The starting design was a 68-residue minibinder that lay with its second and third helices across the strands and neighbouring loops of its target, the small nuclear ribonucleoprotein Sm D2.

Target sequence: MSTDPKIQELLTKPRNELTEYEIAQLEEHEFSAGPLSILQTAVRSHTQVLISIRNNRKLLARVKAFDRHCNMVLENVKEMWTETPRLANGKKGRPVNKDRFISKMFLRGDSVILVLLS

Starting design: SNYSKVTYEELEELLKEAEEKEEEKDSPEEKRILENQRSGLEYIKKNKGSQRILKELKEMIEWVLSQL

Folding the sequences together gives this model.
């Protein structure tokens, strides 16, 4: 996949020397073709994503914004997880699926394991 | 559109205002949302969040403030 010569020029500079406009140009390129393209697609099409996070939780949500560190502002979040109760005999019972609704949420990128379009 | 930069000082002031209003109103749902927003703001301060995320965080705080 060929890279726009202007983008190649910007990549030669340290980020702290770039203007906000130049940073926006780099991000547009990075998010159109890179591993974060799923998030860019979801933001632009207003579609839900499924996000696996640490602590064995999954989020089904609309992504309002994200950055290169996978920090995200989310809306209409369905948080989902499974609990396994302990029976009186000490053995594990049948797993139970749980969820809750979170209207708006900031998600730290360091919590993200995997992102899928739903 | 909005060309002005969102600053961390602006977000801090806005979030403090929302936190003070929530404390007065004692609104449990808004309290949970604000705790999440506080954690997010402190995290992105350390990791230099981009203007894309800062602008949306600002909108999220303003939305919560409007509910209080």
């Amino acid at each position: 996949m060929s890279t726009d010569p202007k983008i190649q020029e910007l990549l030669t500079k340290p980020r702290n020397e770039l203007t906000e406009y130049e940073i926006a140009q780099l991000e547009e390129h990075e998010f159109s073709a890179g591993p974060l393209s799923i998030l860019q697609t979801a933001v632009r099409s207003h579609t839900q994503v499924l996000i696996s996070i640490r602590n064995n939780r999954k989020l089904l949500a609309r992504v309002k914004a994200f950055d290169r560190h996978c920090n995200m502002v989310l809306e209409n979040v369905k948080e989902m997880w499974t609990e396994t109760p302990r029976l009186a005999n000490g053995k594990k019972g049948r797993p139970v699926n749980k969820d809750r609704f979170i209207s708006k949420m900031f998600l730290r990128g360091d919590s993200v394991i995997l992102v899928l379009l739903s | 559109s909005n060309y002005s930069k969102v600053t961390y000082e602006e977000l801090e002031e806005l979030l403090k205002e929302a936190e003070e209003k929530e404390e007065e109103k004692d609104s449990p749902e808004e309290k949970r949302i604000l705790e999440n927003q506080r954690s997010g703001l402190e995290y992105i301060k350390k990791n230099k969040g981009s203007q894309r995320i800062l602008k949306e965080l600002k909108e999220m705080i303003e939305w919560v403030l409007s509910q209080l």

All structures and binding outcomes here were predicted by computer, not measured. On binder helix 2, Asn36 hydrogen-bonded to the backbone of target Phe106, and Ile44 leaned on the same residue. On helix 3, Ile53 nestled among target Ala65, Phe66, Asn71, Met72, Val73 and Phe106. Each candidate was made from and compared with the parent, meaning the best design up to that point.

The first candidate, Ile44→Trp, enlarged the side chain resting on target Phe106. Within the binder, this change sharply decreased predicted affinity, and the model could not place the variant reliably. The indole was probably too bulky for the space.

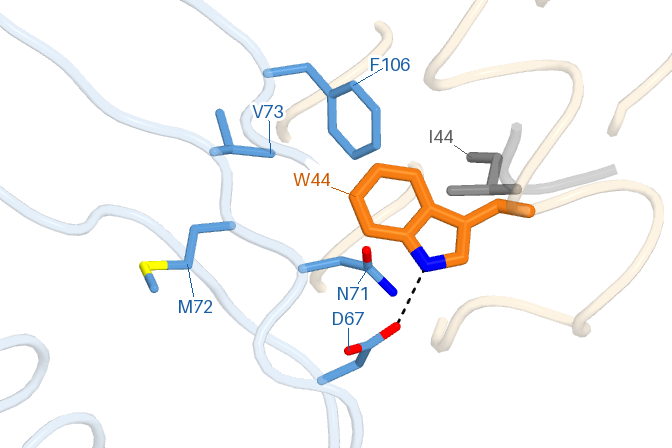
Ile44→Trp near target Asn71 and Phe106, with the old side chain gray, the new one orange and target residues blue. The close-ups each come from a single predicted structure, whose polar contacts are dashed; only those that persist from model to model count as bonds in the text.

Asn36→Val/Ile53→Val/Glu56→Asp altered the hydrogen-bonding asparagine, the nestled isoleucine and a glutamate lying against target Lys64, Ala65 and Val73. According to the structural model, it greatly decreased binding, leaving no dependable pose. Valine's side chain cannot hydrogen-bond and fills less space than isoleucine's, but no single mutation can be blamed.

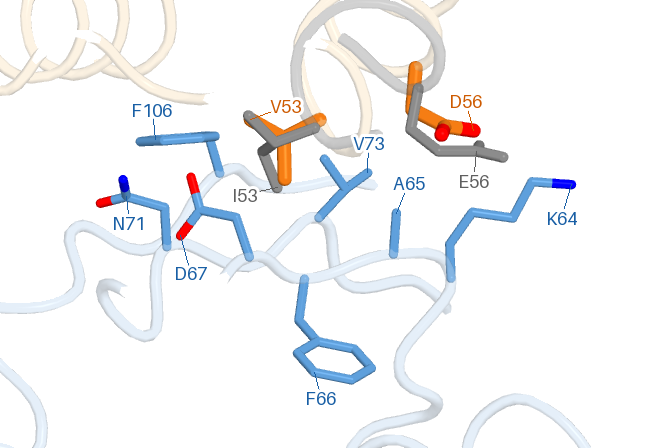
Ile53→Val/Glu56→Asp beside target Lys64, Ala65 and Val73.

In Gly40→Tyr/Tyr43→Arg/Arg52→Ile, the glycine had grazed target Phe106, the tyrosine had covered target Asn71, Arg108 and Asp110, and the arginine had reached target Phe31 and Gln40. For this variant, the interface was predicted to bind far worse, and its geometry was uncertain. Crowding at position 40 or a new positive charge near target Arg108 could have contributed.

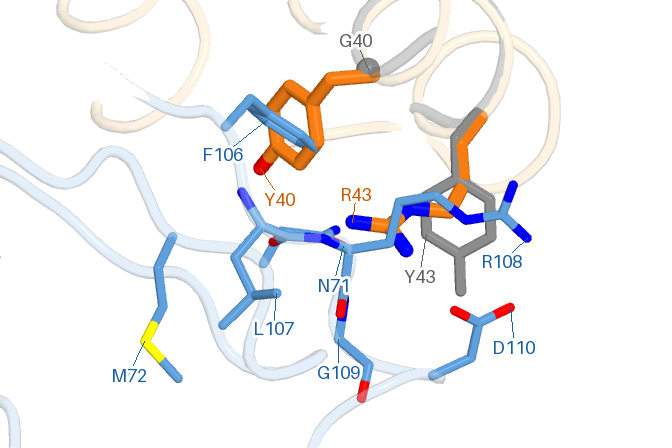
Gly40→Tyr/Tyr43→Arg laid onto the parent's pose, near target Phe106, Arg108 and Asp110.

Glu56→Ala trimmed the glutamate lying against target Lys64, Ala65 and Val73. It seemed from the prediction that this variant bound much more strongly, and it became the parent. Ala56 kept the contact with target Val73, while binder Tyr43, Gln51 and Arg52 gained contacts with target Phe106, Glu20 and Glu27, respectively. A methyl group probably suited this largely nonpolar spot better than a carboxylate, which is costly to strip of water.

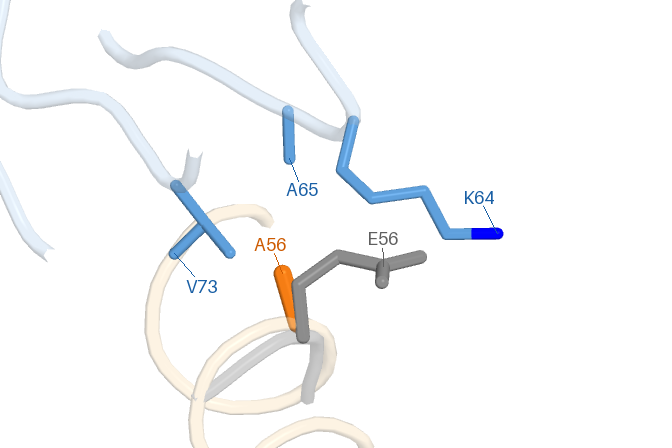
Glu56→Ala facing target Lys64, Ala65 and Val73.

Gly49→Ala added a methyl to a loop residue that brushed target Asp67. With it introduced, predicted binding held steady, and the parent was kept. Ala49 only skimmed target Asp67 and Asn71, apparently too lightly to matter.

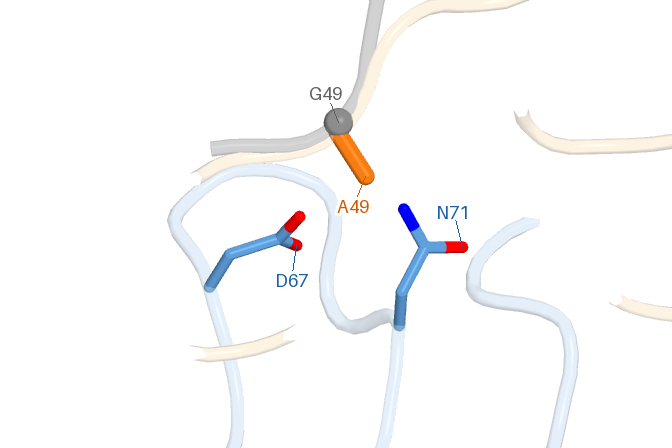
Gly49→Ala next to target Asp67 and Asn71.

Gln51→Ala/Arg52→Val replaced a glutamine touching target Glu20 and an arginine that had a salt bridge to target Glu27, contact with Phe31, and hydrogen bonds to Gln40 and the Phe66 backbone. The change did not appreciably alter predicted affinity and was not carried forward. Ala51 made no lasting contact, and Val52 just reached target Ala65 and Phe66. Those polar links were perhaps worth little because water competes for them.

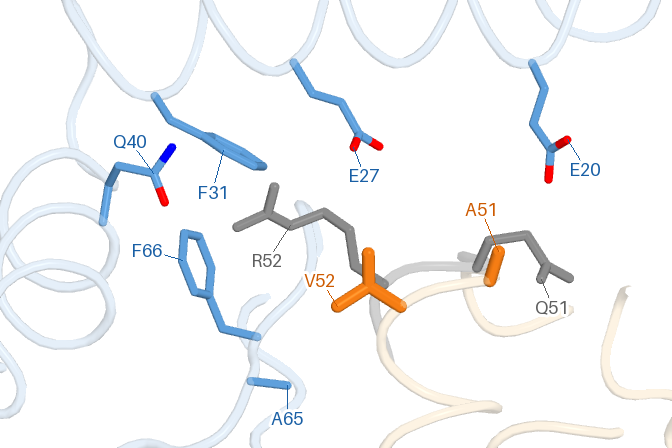
Gln51→Ala/Arg52→Val with target Glu20, Glu27, Phe31 and Gln40.

Asn36→Arg swapped out the residue that lay on target Met105 and Phe106 and bonded to the latter's backbone. According to the model, it decreased binding. Arg36 still touched target Met105 but lost the hydrogen bond and sat near target Arg100. The missing bond and charge repulsion likely outweighed new contacts elsewhere, including a hydrogen bond from binder Ser39 to target Arg108.

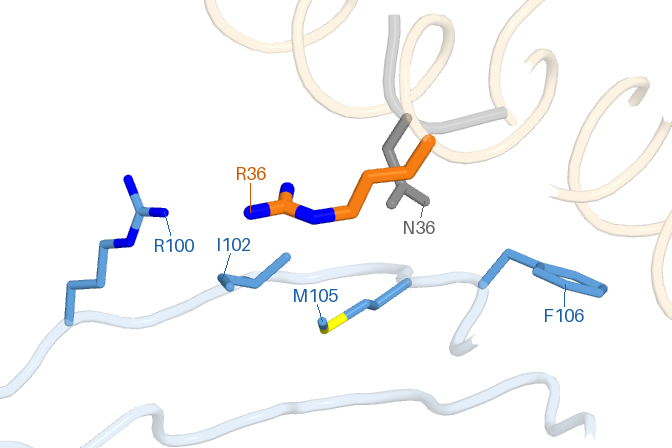
Asn36→Arg among target Arg100, Met105 and Phe106.

Lys55→Arg/Val64→Thr changed two helix 3 residues that had no consistent target contact. The modelled interface bound about the same, so the parent stayed. Arg55 brushed target Glu20 and Thr64 remained out of contact, as would fit peripheral positions.

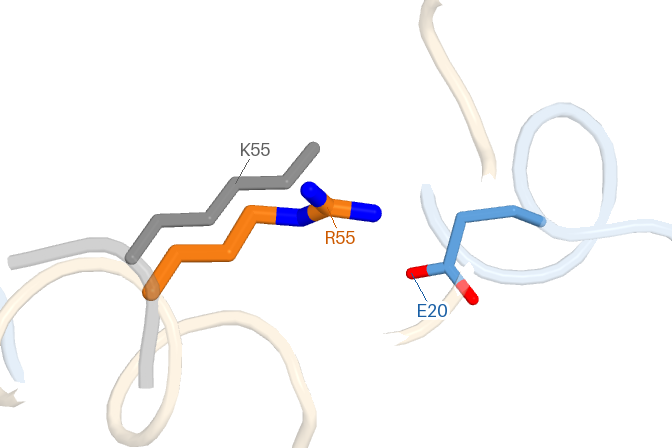
Lys55→Arg near target Glu20.

Gly40→Gln/Gly49→Ala/Ile53→Ala enlarged the glycines beside target Phe106 and Asp67 and shortened the isoleucine set against target Ala65, Phe66 and Met72. In the prediction, this variant seemed to bind far less strongly, with no clear placement. Since Gly49→Ala alone had been neutral, crowding at 40 or lost packing at 53 was the likelier cause.

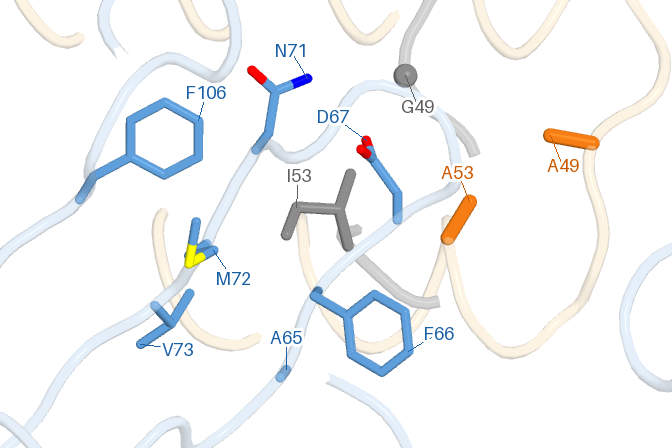
Gly49→Ala/Ile53→Ala by target Phe66, Asp67 and Asn71.

Lys5→Glu/Lys48→Gly/Gly49→Ala involved three loop residues: Lys5 had grazed target Glu20, Lys48 had no regular partner, and Gly49 had grazed target Asp67. Introducing them gave tighter predicted binding and a new parent. Gly48 and Ala49 lightly met target Asn71, and binder Ser50 gained packing and a backbone hydrogen bond with target Asp67. Glycine's flexibility may have let the loop settle, although its role was not isolated. The gain came despite Glu5 lying near the like-charged target Glu20.

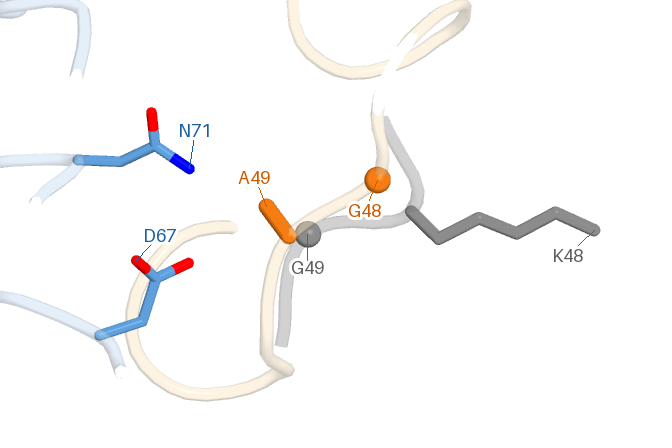
Lys48→Gly/Gly49→Ala alongside target Asp67 and Asn71.

Ala49→Met/Ile53→Leu changed the alanine skimming target Asp67 and Asn71 and the isoleucine now seated on target Ala65, Phe66, Asp67, Asn71 and Met72. The pair decreased the binder's computed affinity. Leu53 kept the same neighbours, but Met49 only brushed target Glu20, and binder Ser50 lost its hold on target Asp67. Either methionine's length or leucine's different branching could have displaced the loop.

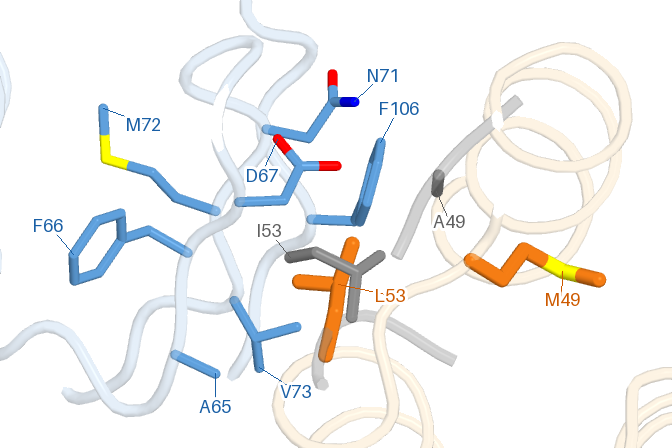
Ala49→Met/Ile53→Leu with target Phe66, Asp67 and Met72.

Ile53→Pro/Glu59→Lys replaced that same isoleucine and a glutamate salt-bridged to target Lys64. According to the model, binding decreased greatly. Pro53 retained only target Phe66 and Asp67, and Lys59 found no stable partner. Reduced packing, proline's strain on the helix and the lost bridge were all plausible causes.

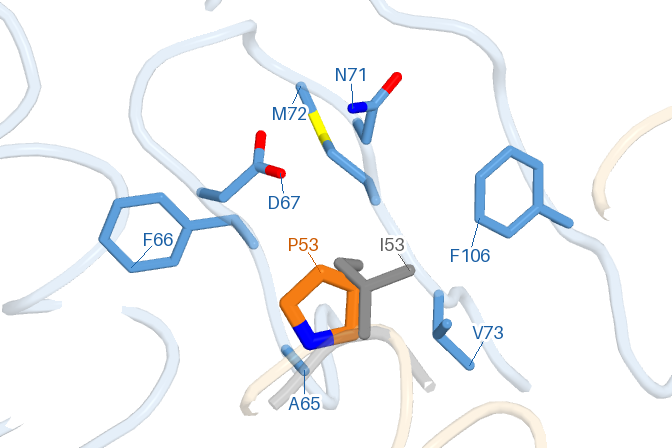
Ile53→Pro amid target Ala65, Phe66, Asp67 and Met72.

Gly40→Val put a branched side chain where helix 2 passed close to target Phe106. The interface was predicted to bind far worse, and no trustworthy arrangement emerged. There was probably no room for valine between helix and target.

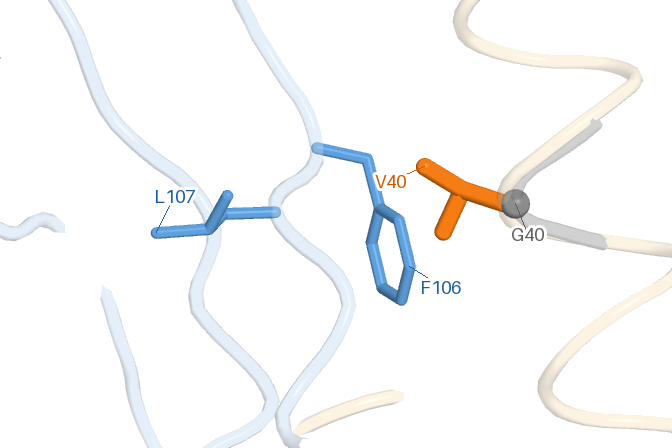
Gly40→Val laid onto the parent's pose, by target Phe106 and Leu107.

Gly40→Tyr placed an aromatic ring at the same spot by target Phe106. This variant seemed to bind far less strongly than the parent in the model, which could not settle on a pose. Together with the valine result, that suggested glycine's value lay in its small size.

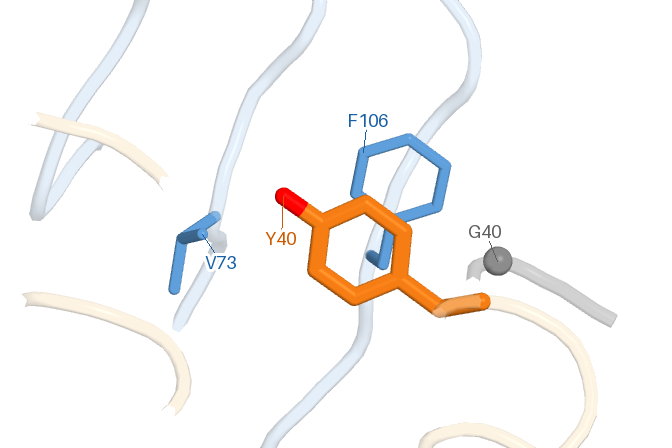
Gly40→Tyr near target Val73 and Phe106.

Glu29→His changed a helix 2 residue in glancing contact with target Ser103. Introducing it left predicted binding steady, and it was not retained. His29 did hydrogen-bond to that serine, but such a bond at the rim may merely replace one to water.

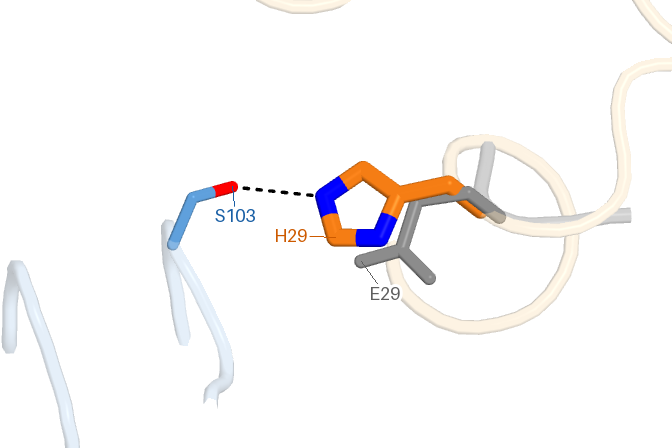
Glu29→His beside target Ser103.

Ile44→Leu/Met60→Gln altered the isoleucine on target Phe106 and a methionine spanning target Val73, Lys104, Met105 and Phe106. The change increased the binder's predicted affinity, making this the parent. Leu44 stayed on target Phe106, while Gln60 touched target Val73 and Lys104 and hydrogen-bonded to the backbone of target Leu74. Binder Ser50 let go of target Asp67. Satisfying a strand's backbone with an amide may explain the gain, though leucine could share the credit.

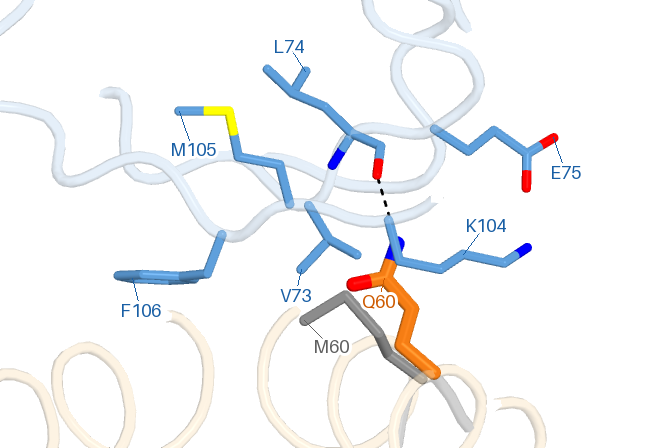
Met60→Gln with target Val73, Leu74 and Lys104.

Asn36→Arg/Gln60→Met removed the amides bonded to the target backbone at Phe106 and Leu74. According to the model, this greatly decreased binding. Arg36 touched target Ile102 and sat near target Arg100, while Met60 rested on target Val73, Lys104 and Met105. Neither bond survived. The drop exceeded that of Asn36→Arg alone, hinting that Gln60 mattered, although the parents differed.

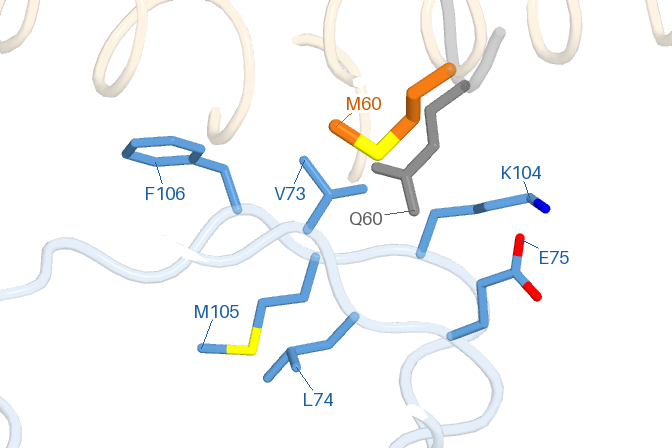
Gln60→Met against target Val73, Leu74 and Met105.

Ile53→Lys/Ala56→Leu/Trp63→Ala changed the isoleucine on the patch around target Phe66, the alanine on target Val73 and the tryptophan on target Lys104. For this variant, the computed interface bound far worse and had no reliable geometry. A buried charge, crowding at 56 or the missing ring could each have been responsible.

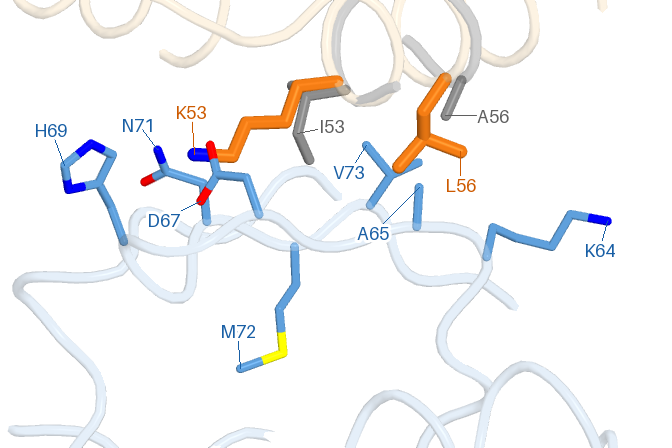
Ile53→Lys/Ala56→Leu laid onto the parent's pose, near target Ala65, Met72 and Val73.

Leu44→His/Arg52→Lys/Ala56→Leu replaced the leucine on target Phe106, the arginine on target Glu27 and Phe31, and the alanine on target Val73. It seemed from the model to bind far less strongly, with no convincing pose. Position 52 had tolerated valine earlier, so polarity at 44 or bulk at 56 was the more likely cause.

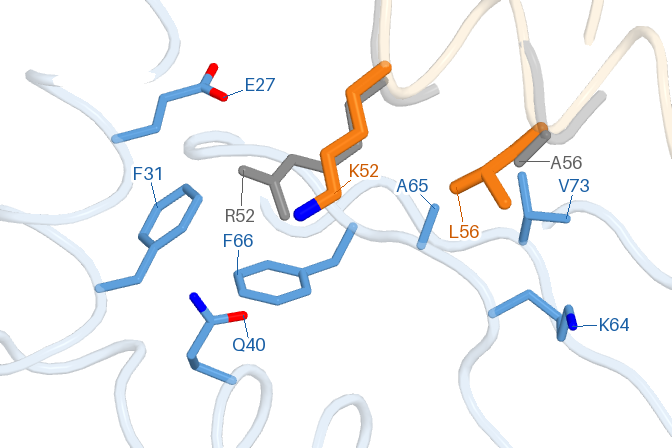
Arg52→Lys/Ala56→Leu laid onto the parent's pose, near target Glu27, Phe31 and Val73.

The best design overall carried Lys5→Glu/Ile44→Leu/Lys48→Gly/Gly49→Ala/Glu56→Ala/Met60→Gln. It had a confidently modelled interface and was predicted to bind far better than the start.

Its sequence: SNYSEVTYEELEELLKEAEEKEEEKDSPEEKRILENQRSGLEYLKKNGASQRILKALKEQIEWVLSQL

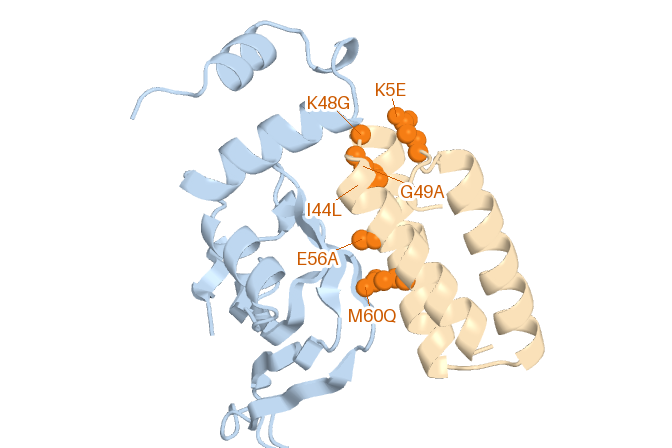
The whole final complex, with the target pale blue, the binder pale orange and side chains that differ from the start as orange spheres.

For this target, the predictions favored two helices fitted closely against the strands around target Val73 and Phe106. That meant small residues at close approaches, Gly40 and Ala56, and medium aliphatic side chains at binder positions 44 and 53, flanked by the rings of Tyr43 and Trp63. They also favored neutral amides that reach the target backbone, Asn36 and probably Gln60, and possibly small residues in the loop at 48 and 49. Polar contacts from binder positions 29, 51 and 52 appeared to count for little. The things to avoid were bulk at 40, tryptophan at 44, glutamate at 56 and arginine at 36 near target Arg100. Replacing Ile53 also looked risky, though it was only ever tested alongside other mutations.